# Substitutions in a nanobody designed against excinuclease ABC subunit C

The target was excinuclease ABC subunit C from Balneolaceae, possibly a single domain of it.

Target sequence: MYQTYLIFSASKDRYYIGSTSVGVHKRLARHNEGWTRSTKSGIPWVLKYTRTFEHKSDALKCENLIKRQKSRILLRS

Starting nanobody, numbered sequentially along the chain: QVQLVESGGGVVQTGDSLMLSCTVSGHLFRYLVVGWFRQTPRKQREFVAAIDHDGSSTIYGNSVKGRFTVSRDNAKNMVYLRMNSLKPEDTAVYFCAVYYAGLYLSSREEYYVYWGQGTQVTVSS

All structures and binding effects described here were computed, not measured.

## Glutamate in place of Tyr99, phenylalanine in place of Tyr100

With glutamate in place of Tyr99 and phenylalanine in place of Tyr100, the predicted binding outlook was far worse than for the starting design, the first baseline. Both tyrosines sat in the binder's CDR3 loop, Tyr99 against target His25 and Tyr100 against target Leu28, Ala29 and Asn32. The candidate could not be placed reliably on this helical patch. Trading a ring for a charge was the harsher change, but the pair could not be separated.

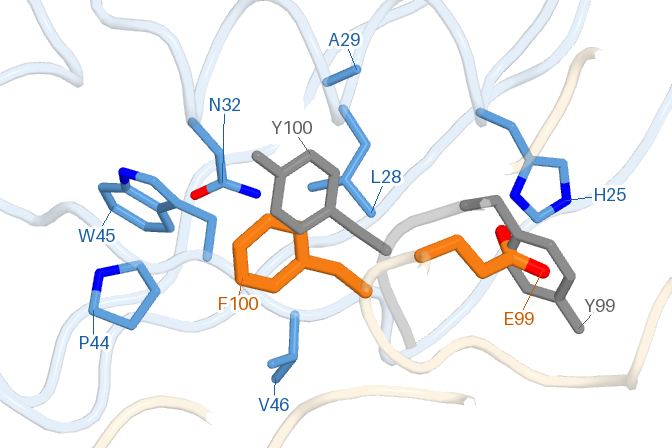
Glutamate in place of Tyr99 and phenylalanine in place of Tyr100, with old side chains gray, new ones orange and target residues, including His25, Leu28, Ala29 and Asn32, blue. These views use one predicted model apiece and draw its polar contacts as dashes; the text goes by what most predictions agree on, which may be fewer bonds.

## Isoleucine in place of Leu28 and Val113

What isoleucine in place of both the binder's Leu28 and Val113 did was sharply reduce predicted binding. In CDR1, Leu28 had rested on target Pro44, whereas isoleucine made no lasting contact. In CDR3, Ile113 kept valine's contacts with target His25 and Lys26 and reached Ala29, which binder Tyr114 stopped touching. Either shape change may have been responsible.

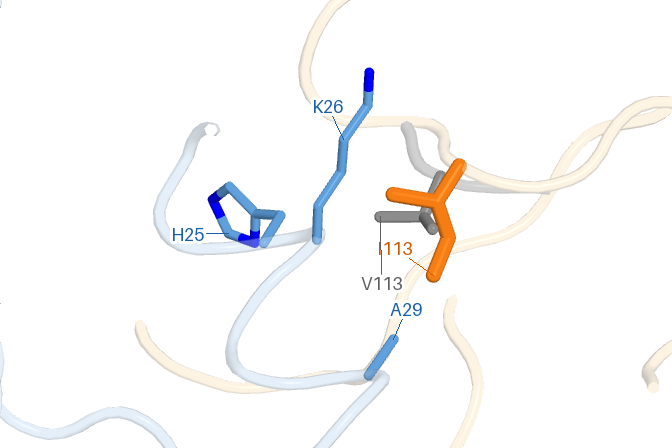
Isoleucine in place of Val113, with target His25, Lys26 and Ala29.

## Asparagine in place of Tyr100, glycine in place of Tyr111

Next came asparagine in place of Tyr100 and glycine in place of Tyr111, and modelled binding worsened greatly. The tyrosines had covered target Leu28, Ala29 and Asn32, and target His25, respectively. Without them, no dependable pose emerged. Removing both rings probably left too little surface to pack against the helix.

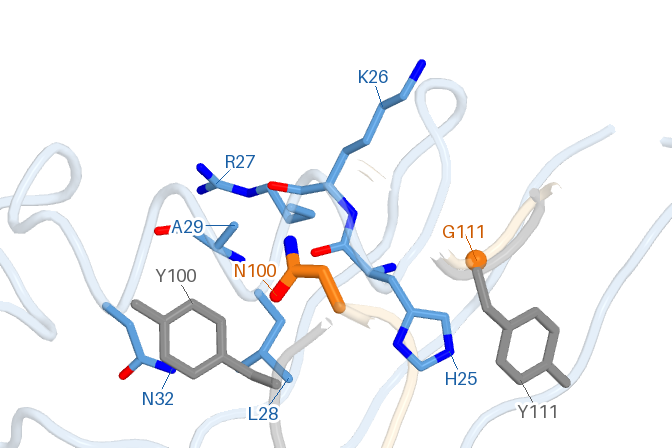
Asparagine in place of Tyr100 and glycine in place of Tyr111, laid onto the baseline's pose near target His25, Leu28, Ala29 and Asn32.

## Tryptophan in place of Tyr100, threonine in place of Tyr111

For tryptophan in place of Tyr100 with threonine in place of Tyr111, the computed outlook was better. Trp100 lay on the same target Leu28, Ala29 and Asn32, and Thr111 still met target His25. Binder Tyr114 left target Ala29 and packed against Glu33, as did binder Gln1. The broader indole ring may have covered the helix more fully, although neither substitution could be credited alone. This candidate became the baseline.

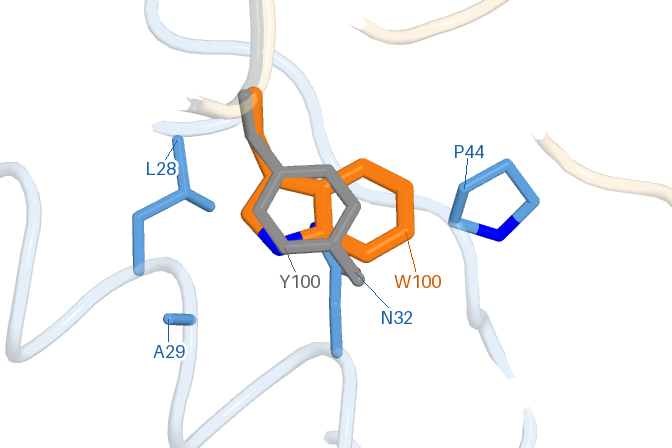
Tryptophan in place of Tyr100, with target Leu28, Ala29, Asn32 and Pro44.

## Serine in place of Ala101, isoleucine in place of Leu103

Serine in place of Ala101 and isoleucine in place of Leu103 basically left predicted binding as it was. Ala101 had only grazed target Leu28, Val46 and Leu47, while Ser101 formed a backbone-to-backbone hydrogen bond with Leu47, a bond that does not use the serine hydroxyl. Ile103 matched leucine's packing along target Leu47, Lys48 and Tyr49. Neither substitution was kept.

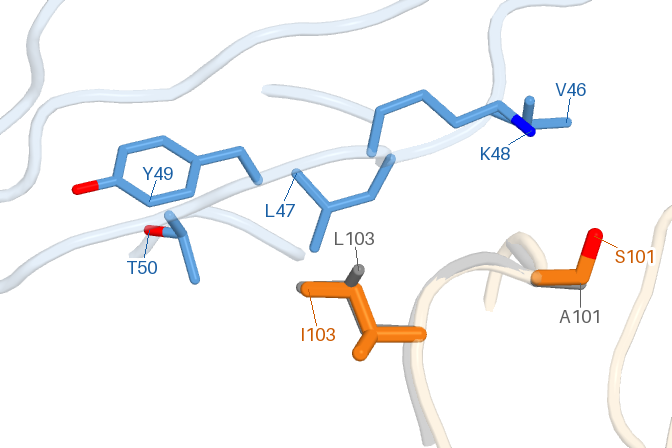
Serine in place of Ala101 and isoleucine in place of Leu103, beside target Val46, Leu47, Lys48 and Tyr49.

## Proline in place of Leu103

When the substitution was proline in place of Leu103, modelled binding improved. Leucine had stretched across target Leu47, Lys48 and Tyr49, but proline touched only Leu47, so the contacts did not explain the gain. Proline restricts its own backbone and may have steadied CDR3 in a shape suited to this target strand. Pro103 joined the baseline.

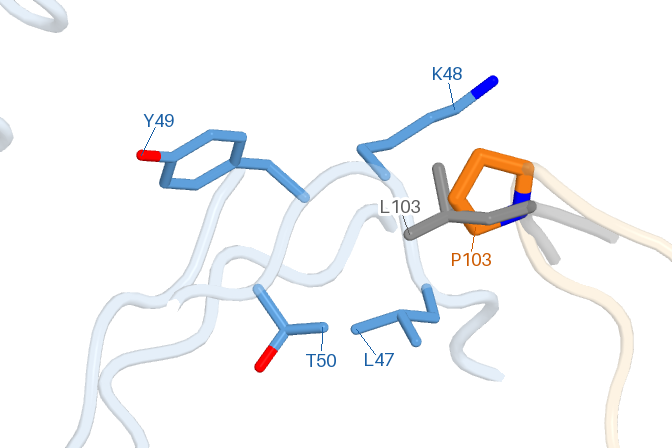
Proline in place of Leu103, beside target Leu47, Lys48 and Tyr49.

## Phenylalanine in place of Tyr31, leucine in place of Pro103

Phenylalanine in place of Tyr31, together with leucine in place of Pro103, gave a poorer predicted outlook. In CDR1, Phe31 sat on target Pro44 as tyrosine had, and Leu103 added target Lys48 to the Leu47 contact. Undoing the proline could have accounted for the decline, which left the value of the Tyr31 hydroxyl unsettled.

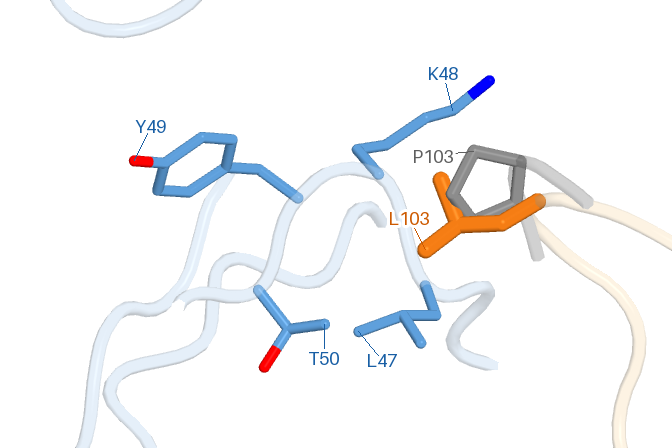
Leucine in place of Pro103, beside target Leu47 and Lys48.

## Lysine in place of Pro103

What lysine in place of Pro103 did was cut expected binding steeply. Proline had nestled against target Leu47, which lysine hardly reached. The long, flexible side chain gave up proline's rigidity, and its positive charge was probably a poor neighbor for target Lys48.

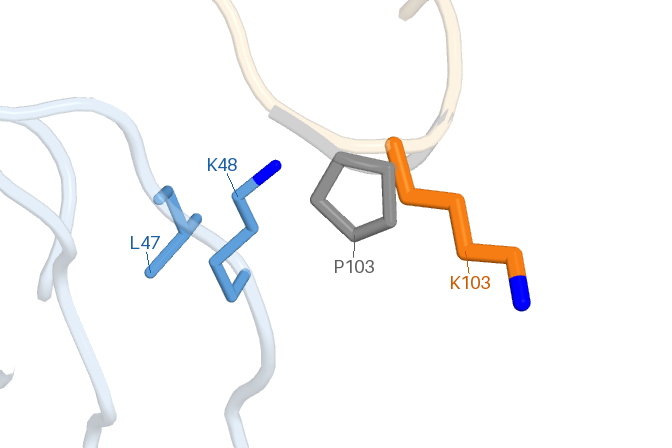
Lysine in place of Pro103, with target Leu47 and Lys48.

## Glutamate in place of Leu28

The next candidate carried glutamate in place of the binder's Leu28, and predicted binding fell far below the baseline. Leucine had made a nonpolar contact with target Pro44, and with glutamate the complex had no trustworthy pose. A proline ring offers nothing to offset the cost of drawing a carboxylate out of water, a plausible reason for the loss.

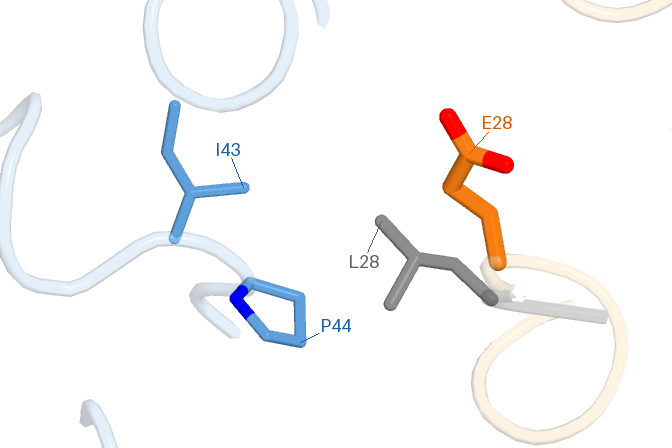
Glutamate in place of binder Leu28, laid onto the baseline's pose near target Ile43 and Pro44.

## Serine in place of Gly102

With serine in place of Gly102, the modelled binding outlook was more favorable. Glycine had only brushed target Leu47, whereas serine packed against it. Binder Tyr104 also came into play, lying against target His25 and Leu47 and hydrogen bonding to His25. Serine allows fewer backbone shapes than glycine, so it may have helped position that tyrosine. Ser102 was carried forward in the new baseline.

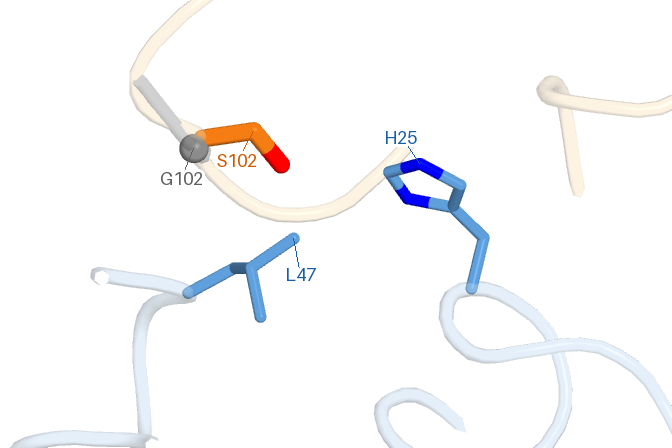
Serine in place of Gly102, with target His25 and Leu47.

## Phenylalanine in place of Tyr99

Phenylalanine in place of Tyr99 did essentially nothing to computed binding. Both rings packed against target His25, suggesting that the hydroxyl contributed little. The baseline kept its tyrosine.

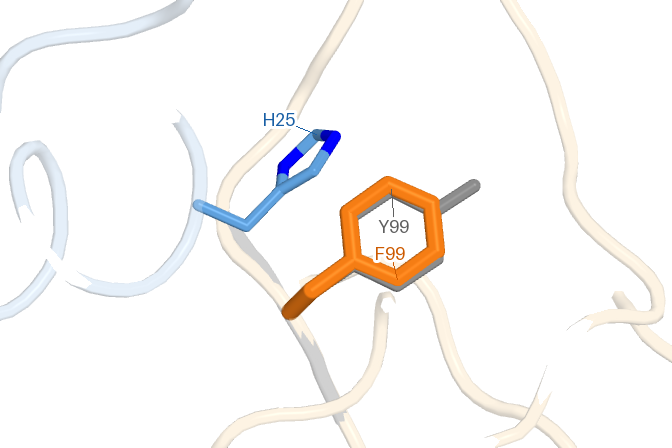
Phenylalanine in place of Tyr99, beside target His25.

## Glutamate in place of Tyr114

Then came glutamate in place of Tyr114, and predicted binding worsened dramatically. This CDR3 tyrosine had both packed against target Glu33 and hydrogen bonded to it, and the candidate had no convincing pose. Glutamate removed the ring and the hydrogen bond donor, and would probably have set one negative charge against another.

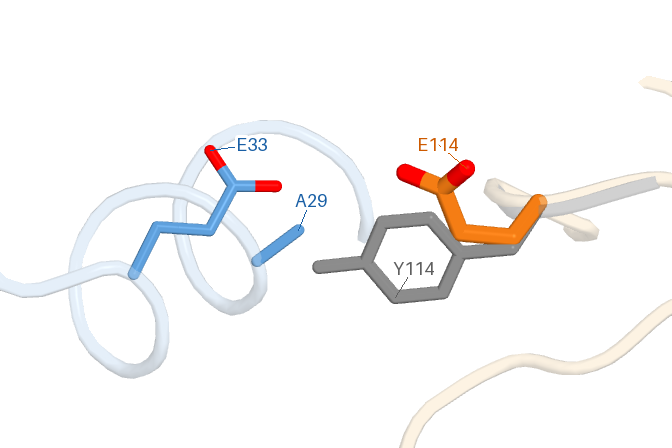
Glutamate in place of Tyr114, laid onto the baseline's pose near target Ala29 and Glu33.

## Valine in place of Thr111

For valine in place of Thr111, the predicted outlook was about neutral. The two side chains are nearly the same shape, and each touched target His25, so the contact apparently had no need of a hydroxyl. Threonine stayed.

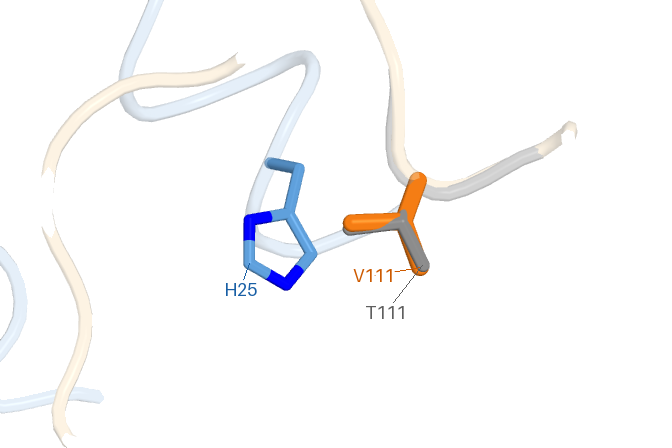
Valine in place of Thr111, beside target His25.

## Threonine in place of Trp100

What threonine in place of Trp100 did was lower modelled binding by a wide margin. Threonine kept target Leu28 and touched Val46, but lost Ala29 and Asn32. Its neighbors shifted too: binder Ala101 left target Val46, binder Val113 left Ala29, and binder Tyr114 moved its packing from Glu33 to Ala29. The large ring seemed both to cover the helix and to keep the surrounding loop in place.

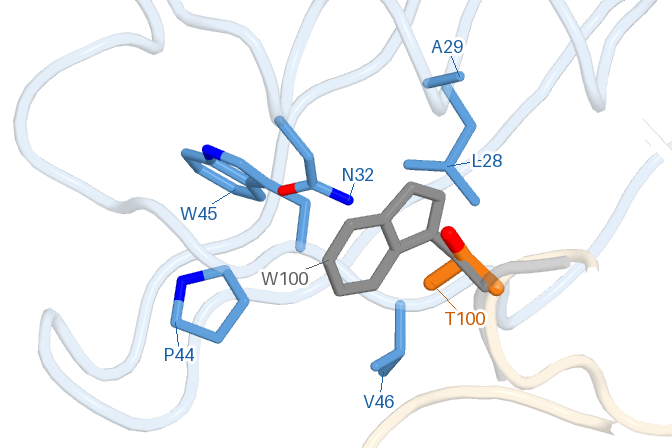
Threonine in place of Trp100, with target Leu28, Ala29, Asn32 and Val46.

## Leucine in place of Tyr104, glycine in place of Tyr114

This candidate combined leucine in place of Tyr104 with glycine in place of Tyr114, and expected binding declined. Tyr104 had bridged target His25 and Leu47, and Tyr114 had held target Glu33. Neither replacement stayed in contact with the target, and neither side chain could supply the lost hydrogen bonds. How the cost divided between them was unclear.

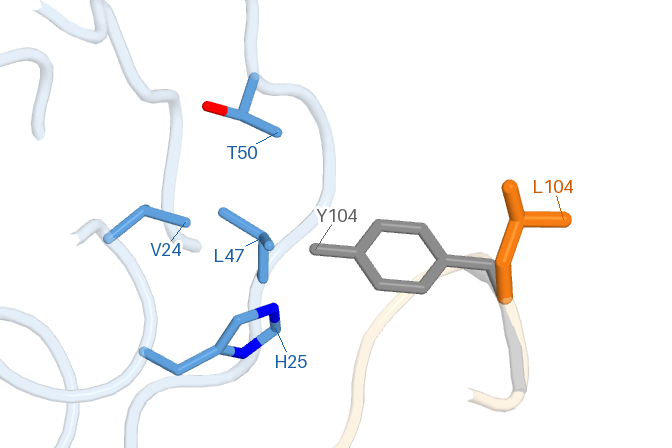
Leucine in place of Tyr104, with target His25 and Leu47.

## Glutamate in place of Tyr31, histidine in place of Tyr104

Glutamate in place of Tyr31 plus histidine in place of Tyr104 gave a far worse computed outlook. The tyrosines had engaged target Pro44, and target His25 and Leu47, respectively, but the candidate's placement was uncertain. A charge beside Pro44 may have been unwelcome, or histidine may have been too short to bridge His25 and Leu47.

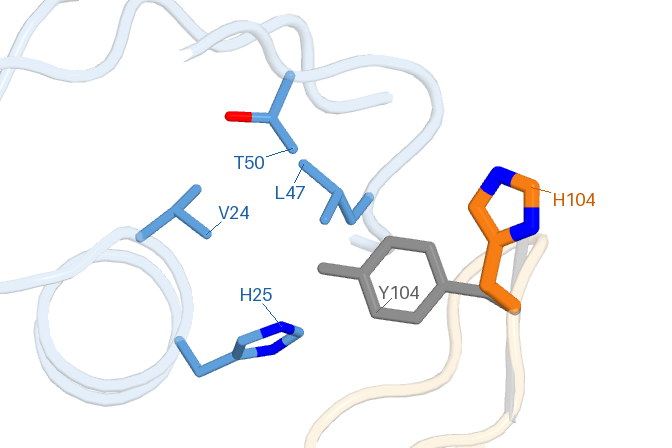
Histidine in place of Tyr104, laid onto the baseline's pose near target His25 and Leu47.

## Asparagine in place of Tyr99

The effect of asparagine in place of Tyr99 was a large drop in predicted binding. The small polar side chain scarcely met target His25, and binder Tyr104 lost its hydrogen bond to His25 and its packing on His25 and Leu47. Since phenylalanine had been tolerated, the ring at position 99 probably supported this whole cluster.

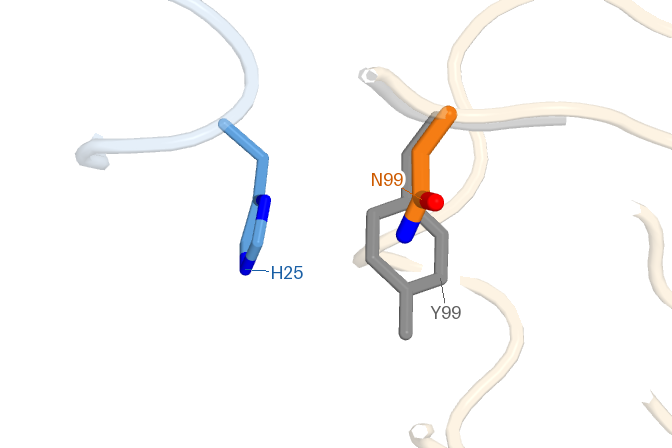
Asparagine in place of Tyr99, beside target His25.

## Methionine in place of Pro103

With methionine in place of Pro103, modelled binding weakened. In this baseline proline touched target Leu47 and Lys48. Methionine kept only Lys48, and binder Tyr104 also lost Leu47. As with leucine and lysine, a longer, more flexible residue seemed less able to hold the loop against the strand.

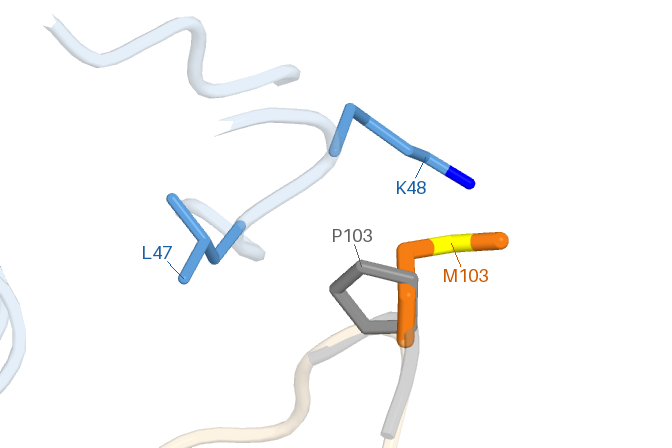
Methionine in place of Pro103, with target Leu47 and Lys48.

## Tryptophan in place of Tyr99

For tryptophan in place of Tyr99, the predicted binding outlook was much worse. Tryptophan still packed on target His25, and the backbone of binder Glu110 gained a hydrogen bond to that histidine. However, binder Tyr104 lost its hold on His25, and binder Val113 lost target Lys26. The bulkier ring probably crowded a site that suited tyrosine and phenylalanine.

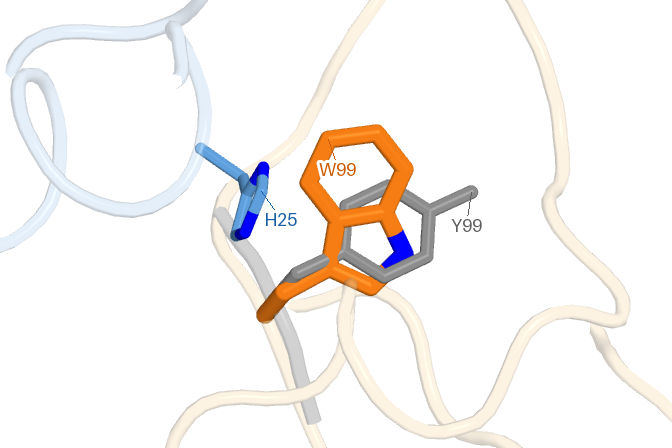
Tryptophan in place of Tyr99, beside target His25.

## The final design and what the target wants

The best design carried tryptophan in place of Tyr100, serine in place of Gly102, proline in place of Leu103 and threonine in place of Tyr111. It was predicted to bind far better than the start, with a confidently modelled interface.

Final sequence: QVQLVESGGGVVQTGDSLMLSCTVSGHLFRYLVVGWFRQTPRKQREFVAAIDHDGSSTIYGNSVKGRFTVSRDNAKNMVYLRMNSLKPEDTAVYFCAVYWASPYLSSREETYVYWGQGTQVTVSS

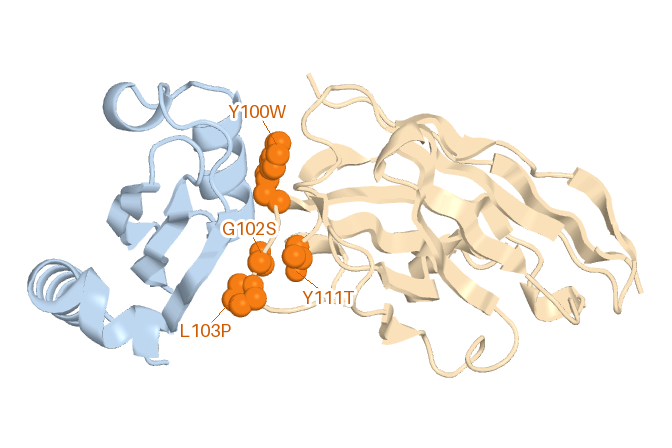
The whole final complex, with the target pale blue, the binder pale orange and side chains that differ from the start as orange spheres.

On the target's helix, the predictions favored aromatic CDR3 side chains sized to their sites: tryptophan at binder position 100 over target Leu28, Ala29 and Asn32, and tyrosine or phenylalanine at 99 against target His25. Threonine and valine served equally at 111, near Val113. The favored design also kept Tyr104 and Tyr114, which combined packing with hydrogen bonds to target His25 and Glu33.

Along the target strand around Leu47, the predictions favored compact residues: Ser102 and Pro103, next to Ala101 and its backbone hydrogen bond. In CDR1, they favored keeping the binder's Leu28 and Tyr31 on target Pro44.

They argued against glutamate facing target Pro44 or Glu33, long flexible side chains at binder position 103, small polar ones at 99 or 100, and a ring as large as tryptophan's at 99.